# Minibinder substitutions against Arabidopsis CP12-3

The binder covered a helical face of the chloroplast Calvin cycle protein CP12-3 from Arabidopsis thaliana, where a tryptophan and several aliphatic side chains lay among charged ones. All structures and outcomes here were computed, and none was measured in a laboratory.

Target sequence: LMMVTKATAKYMGTKMREEKLSEMIEEKVKEATEVCEAEEMSEECRVAWDEVEEVSQARADLRIKLKLLNQDPLESFCQENPETDECRIYED

Starting minibinder (79 residues): GPGLSAEAERNIRIVARRFGLSEEVADDIAEVAYLMDEDEQDDAVEELHAKHPEVSADKIDRLLDIFGTIIELAKAAAQ

Predicted starting complex, target first:
């Protein structure tokens, strides 16, 4: 049902990685809240939130990549096929 | 605010201090994280950035993720 092109496969692969990082963020936040509940000022609490921030940054980077990939299919198509009705500005 | 559990508020304050946020900025971001659906995040980032231009859109986006997760975990624990 999903059309599998080279661009679509790249998008889906990046999307799977983003979803894995989203699960990891949930796990790391849960760990941090538990560690920090015991002692908010502990080094373990600080490290736990450092790990959340690292994973959050990695996910944010992938989300930027996903937005670019989502924009590329139409733009790539129109760059390759400028004469197509969907890509032309008509003056009739 | 009044919709957040004490545990969620505590963890949001810890994160807000790490990001150097004022209480007002943290409260606004937390409120949006509490109310929004996931597919509304791009619009939410734009609105929060317009209100608090001193905080980058990238930072707001990451904070919505983190605050949203804190809130969801607290809701699950209350279930």
């Amino acid at each position: 049902l999903m059309m599998v092109t080279k661009a679509t496969a790249k998008y889906m692969g990046t999307k799977m990685r983003e979803e894995k990082l989203s699960e990891m963020i949930e796990e790391k936040v849960k760990e941090a809240t538990e560690v920090c509940e015991a002692e908010e000022m502990s080094e373990e609490c600080r490290v736990a939130w450092d790990e959340v921030e690292e994973v959050s940054q990695a996910r944010a980077d992938l989300r930027i990549k996903l937005k670019l990939l989502n924009q590329d299919p139409l733009e790539s198509f129109c760059q390759e096929n400028p004469e197509t009705d969907e890509c032309r500005i008509y003056e009739d | 605010g009044p919709g957040l559990s004490a545990e969620a508020e505590r963890n949001i304050r810890i994160v807000a201090r790490r990001f150097g946020l004022s209480e007002e900025v943290a409260d606004d971001i937390a409120e949006v994280a509490y109310l929004m659906d996931e597919d509304e995040q791009d619009d939410a980032v734009e609105e929060l950035h317009a209100k608090h231009p001193e905080v980058s859109a990238d930072k707001i986006d990451r904070l919505l993720d983190i605050f949203g997760t804190i809130i969801e975990l607290a809701k699950a624990a209350a279930q």

Each mutant was made from and compared with the baseline, the best design up to then. Substitutions were always in the binder, and their contact partners in the target.

(1) G3P/A6P/I14M changed two positions without steady contacts, plus I14 in helix 1, which lay against target E40 and W49. The set was predicted to be neutral. M14 also reached target C36, to no evident benefit.

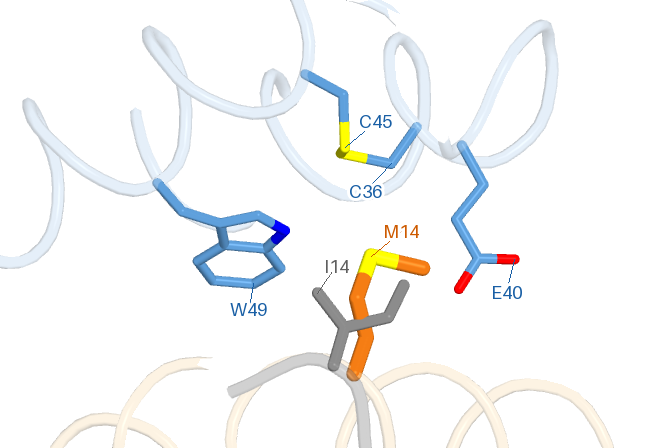
I14M beside target C36, E40 and W49, with the old side chain gray, the new one orange and target residues blue. Only one of the repeated predictions is pictured each time, with dashes for its possible hydrogen bonds; the text follows the consensus of the predictions, so the two can differ.

(2) N11K/D42Q/R62L replaced N11 (on target T33), helix 3's D42 (paired with K67) and helix 4's R62 (on Q57 and A60). It ranked far lower. The binder shifted, L62 settled on target E53 and S56, and Q42 only grazed K67. Lost polar anchoring may have contributed.

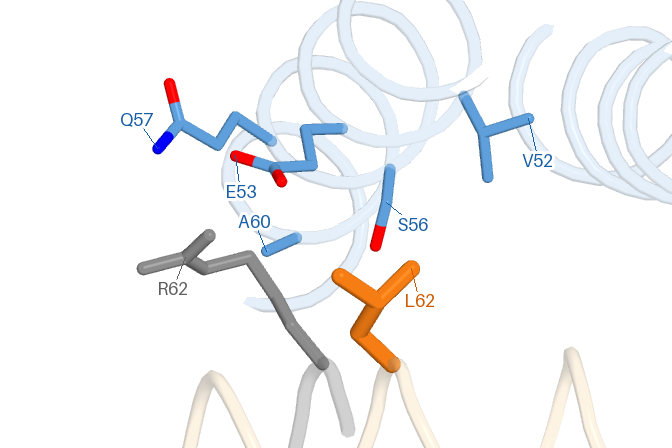
R62L with target E53, S56, Q57 and A60.

(3) R17N/I70A altered a helix 1 salt bridge to target E40 and a helix 4 contact with W49. The predicted loss was large, and the binder could not be placed reliably. Removing either the charge or the nonpolar bulk could have been responsible.

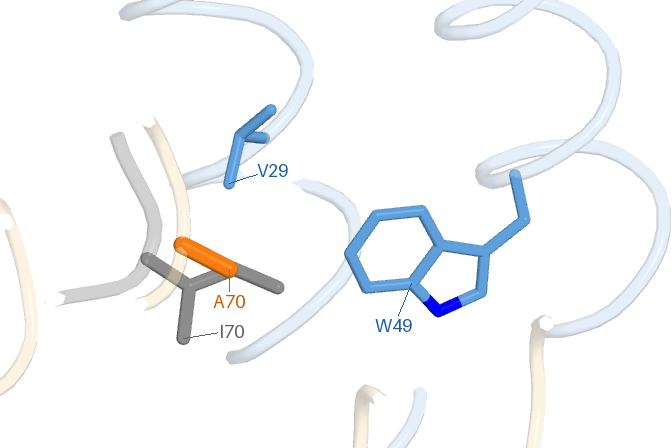
I70A with target V29 and W49.

(4) R62T/T69M/I70W changed helix 4 where it met target Q57 and A60, E26 and V29, and W49, respectively. The modelled interface deteriorated sharply, leaving no dependable binding mode. The larger side chains may not have fitted.

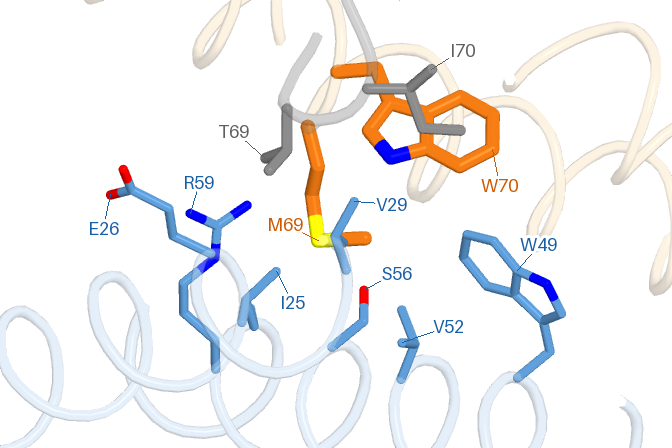
T69M/I70W with target E26, V29 and W49.

(5) D58Q/D61Q neutralized two helix 4 acids, the first skimming target Q57 and A60, the second paired with R63. The ranking held. Q58 rested on target I64 and Q61 on R63, suggesting that this salt bridge was dispensable.

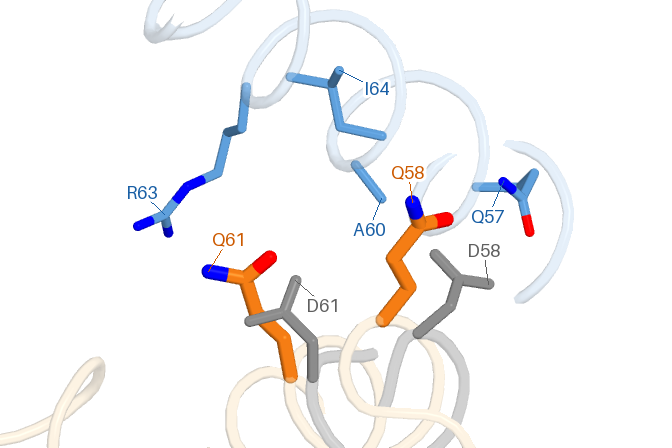
D58Q/D61Q with target A60, R63 and I64.

(6) R18N/D65Q replaced R18 in helix 1, salt-bridged to target D50 and E53, and D65 in helix 4, bridged to R59 and R63. No clear change was predicted. N18 made little contact, while Q65 hydrogen-bonded to target S56 and R59, perhaps compensating.

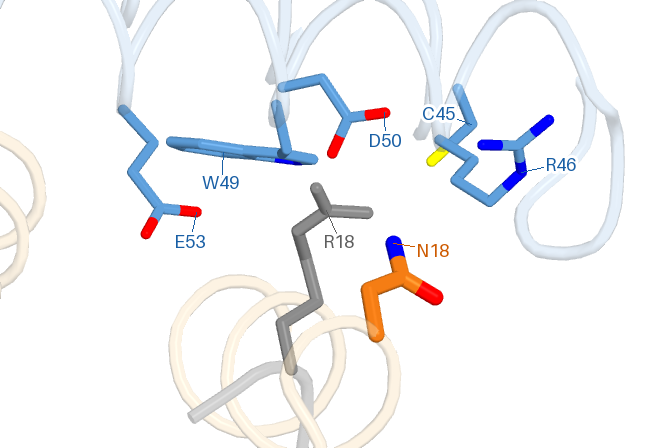
R18N with target R46, W49, D50 and E53.

(7) D61Y/D65W put aromatics in place of the acids facing target R59 and R63. A predicted loss was probable. Y61 hydrogen-bonded to target R59, and W65 covered S22, I25 and R59. The added packing did not explain the result, though two rings may have been too bulky.

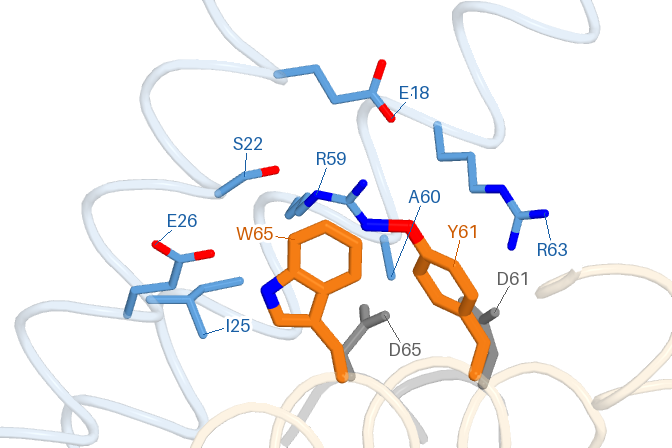
D61Y/D65W with target S22, I25, R59 and R63.

(8) R10H/V15L changed helix 1, where R10 held target E40 and the C36 backbone, and V15 touched W49. It probably ranked lower. L15 stayed on target W49, but H10 found no steady partner, so losing the long cationic side chain was a plausible cause.

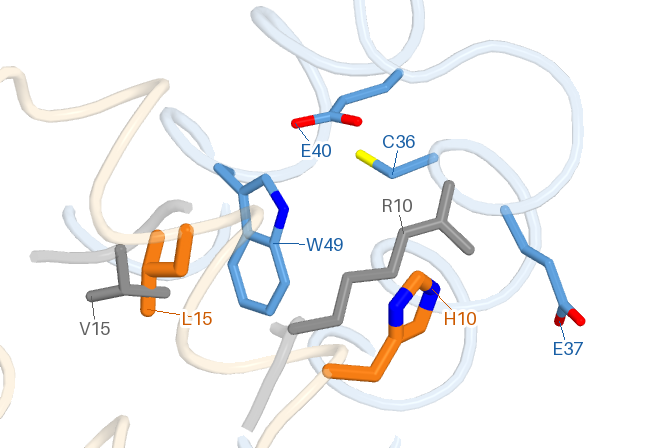
R10H/V15L with target C36, E40 and W49.

(9) I14M/R18H/D65Y altered the packing on target E40 and W49, and the salt bridges to D50, E53, R59 and R63. The modelled interface improved, and this became the baseline. M14 touched target C36 and E40, H18 lay on W49 while hydrogen-bonding to D50 and E53, and Y65 covered I25 and R59. I14M had appeared in a neutral mutant, so the compact histidine or the new nonpolar contact seemed likelier sources of the gain.

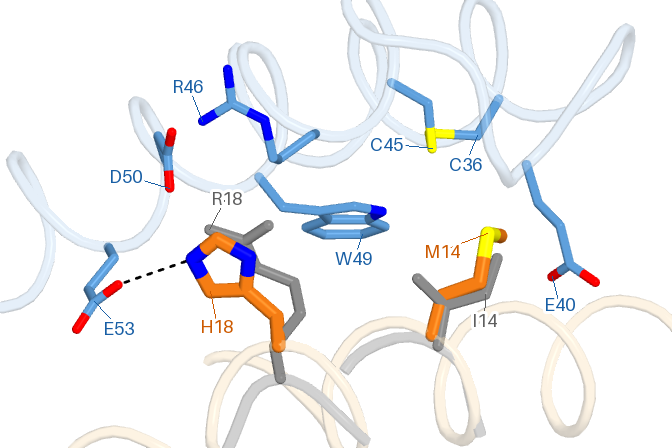
I14M/R18H with target C36, E40, W49, D50 and E53.

(10) M14I/R62Q/Y65L restored isoleucine near target C36 and E40, and replaced R62 (on S56, Q57 and A60) and Y65 (on I25 and R59). A slight predicted gain made it the baseline. Q62 hydrogen-bonded to target Q57, and binder K59 paired with target E53. L65 kept the tyrosine's partners, suggesting that nonpolar packing there needed no ring.

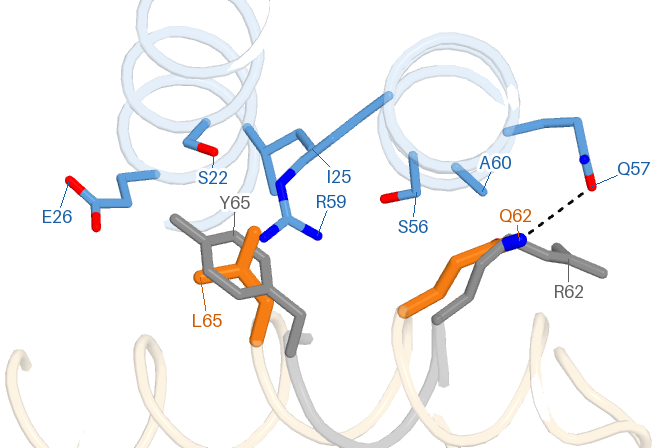
R62Q/Y65L with target I25, S56, Q57 and R59.

(11) T69Y/I70Y placed tyrosines where helix 4 met target E26, V29 and W49. It was predicted to be strongly deleterious, and no trustworthy placement emerged. As in mutant 4, crowding was a reasonable guess.

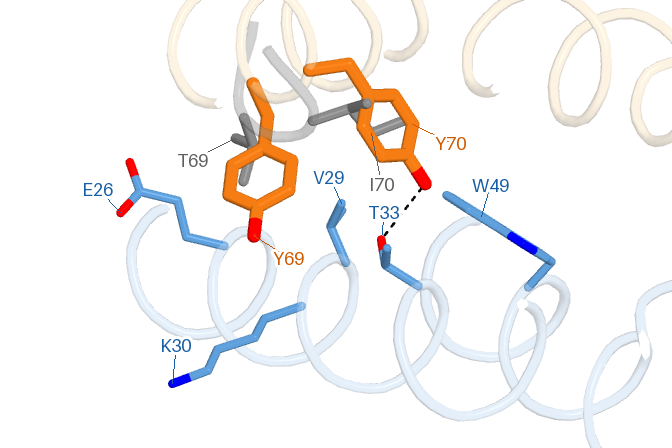
T69Y/I70Y with target E26, V29 and W49.

(12) H18R/D43K/P53K reverted H18, then on target R46, W49 and D50, and added lysines at two positions lacking steady contacts. It ranked lower. R18 regained its salt bridges to target D50 and E53, while binder R10 switched from target E40 to E37. That rearrangement or the extra positive charge may have been costly.

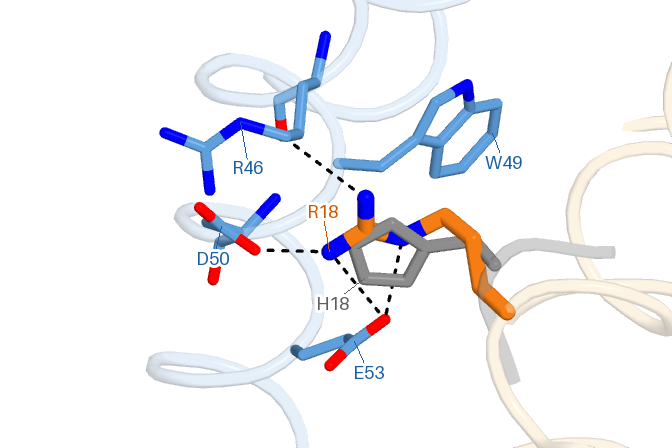
H18R with target R46, W49, D50 and E53.

(13) Q62H/L65H/L73M changed helix 4 residues lying on target S56, Q57 and A60, on I25 and R59, and on V29 and K30. The modelled interface deteriorated. H65 added hydrogen bonds to target E26 and R59, but H62 lacked the one to Q57 and M73 left V29, possibly outweighing them.

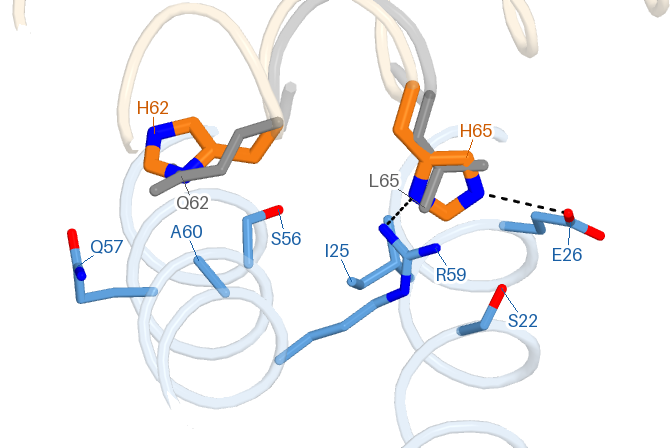
Q62H/L65H with target I25, E26, Q57 and R59.

(14) Q41K/E46V changed two helix 3 residues with no regular target partner. It ranked slightly higher and was carried forward as the baseline. K41 sat near the like charge of target R59, and binder D42 lost its bridge to target R63, so the contacts offered no explanation.

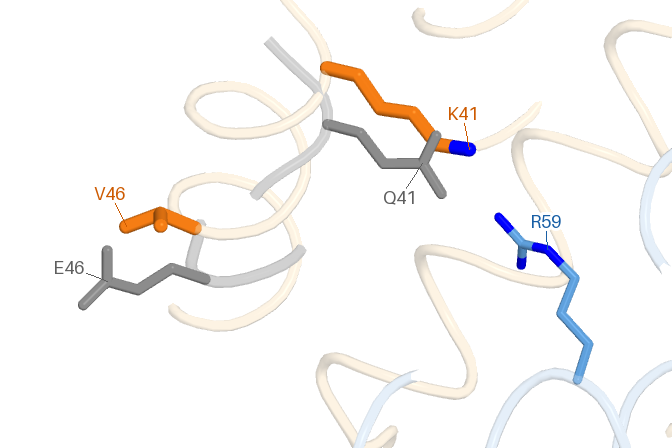
Q41K/E46V with target R59.

(15) D58K/D61S/T69P replaced D58 (grazing target I64 and K67), D61 (paired with R59 and R63) and T69 (on E26 and V29). The result was a predicted loss. K58 paired with the target's own D61, while S61 lost contact. P69 kept its neighbors, but proline lacks a backbone hydrogen-bond donor and may have distorted helix 4.

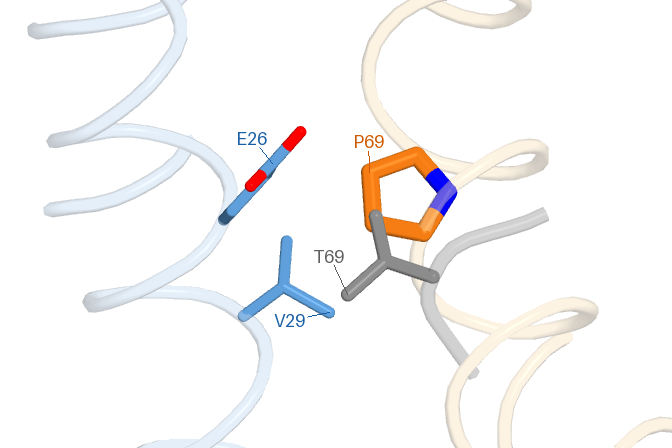
T69P with target E26 and V29.

(16) R10Q/V15W/L73Y altered the contacts with target C36 and E40, with W49, and with V29 and K30. It ranked far lower. Q10 kept only a hydrogen bond to target E40, W15 extended to A32 and V52, and Y73 traded V29 for T33 and E34. Lost charge pairing and excess bulk were both plausible causes.

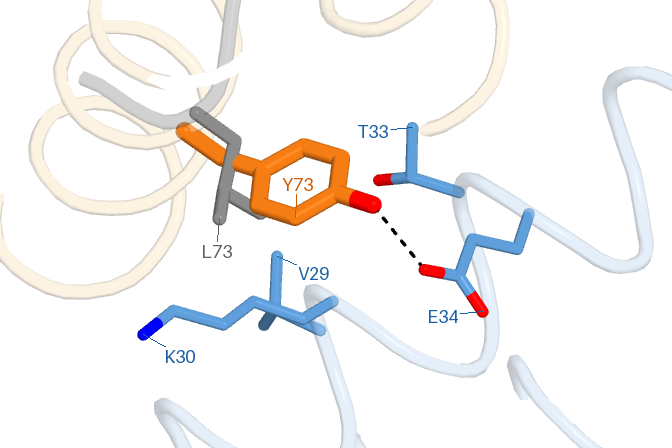
L73Y with target V29, K30, T33 and E34.

(17) I14H/D58F/I70L changed I14 (on target E40), the peripheral D58 (near I64 and K67) and I70 (on W49). It was predicted to be deleterious, with some doubt. H14 hydrogen-bonded to target E40, F58 touched I64, and L70 met V29 instead of W49. That move, or binder R10 losing its hold on target C36 and E40, may have mattered.

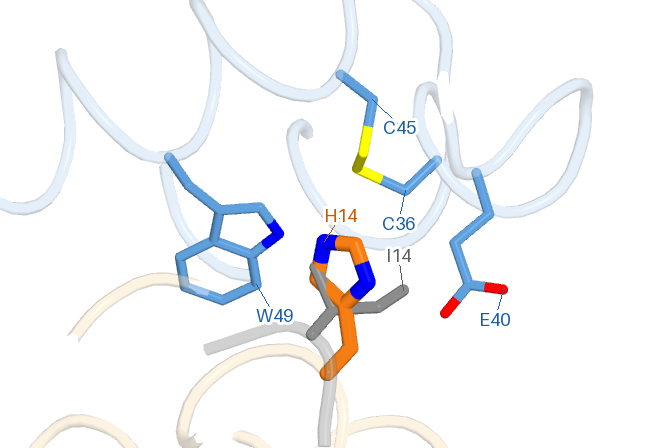
I14H with target C36, E40 and W49.

(18) R13K/H18R/Q62N replaced helix 1's R13 (paired with target E40), H18 (on W49 and D50) and Q62 (on S56). It ranked level with the baseline. K13 lost contact, R18 bridged to target D50 and E53, and N62 hydrogen-bonded to S56 and R59. Arginine at binder position 18 thus seemed tolerable, and hard to blame alone for mutant 12.

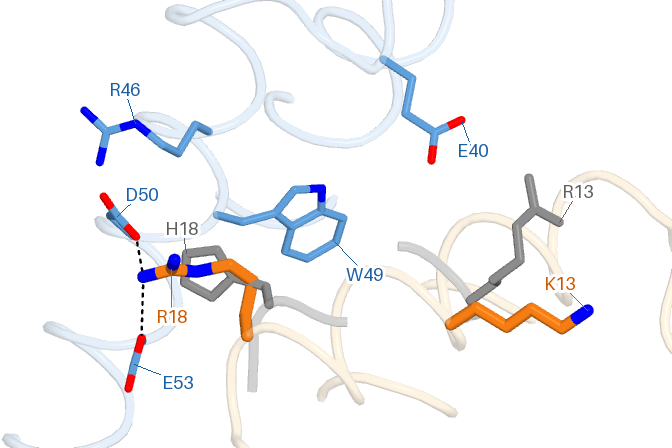
R13K/H18R with target E40, D50 and E53.

(19) G1Q/R10K changed the free N-terminal residue and the arginine holding target C36 and E40. It was predicted to be neutral. K10 lay against target E40 without a salt bridge, so a nearby positive charge may have sufficed.

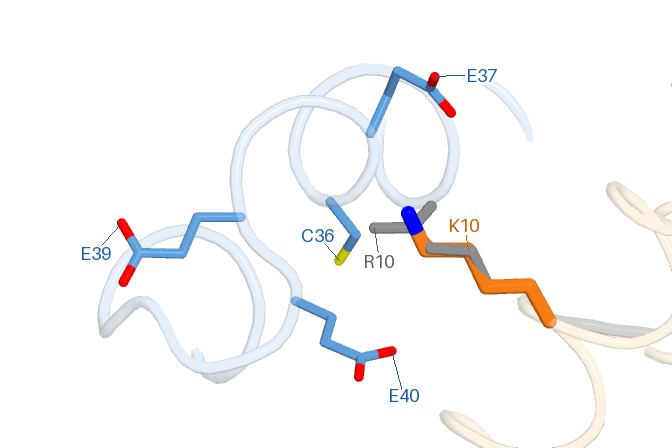
R10K with target C36, E37 and E40.

The best design was mutant 14, which carried R18H/Q41K/E46V/R62Q/D65L relative to the start. It ranked far higher than the start, with a confidently predicted interface.

Final sequence: GPGLSAEAERNIRIVARHFGLSEEVADDIAEVAYLMDEDEKDDAVVELHAKHPEVSADKIDQLLLIFGTIIELAKAAAQ

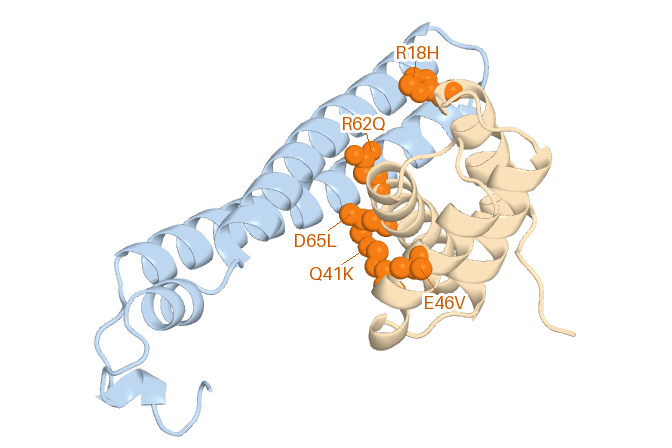
The final complex, with the target pale blue, the binder pale orange and the side chains changed from the start as orange spheres.

The predictions favored a center of modestly sized binder side chains: V15, I66 and I70 around target W49, and T69 and L73 on target V29. Every mutant that changed binder position 15, 69, 70 or 73 ranked lower or probably lower, although none was a single substitution. Large aromatics there, alanine at 70 and proline at 69 looked best avoided.

Around that center, the predictions favored arginine or lysine at binder position 10, facing target E40, and histidine at 18, beside W49 and D50, with arginine or asparagine sometimes tolerated. An amide suited binder position 62, near target S56, and leucine or tyrosine suited 65, over I25 and R59, whereas tryptophan and histidine at 65 accompanied probable or plain losses. Several salt bridges appeared replaceable, and extra contacts alone did not bring a predicted gain.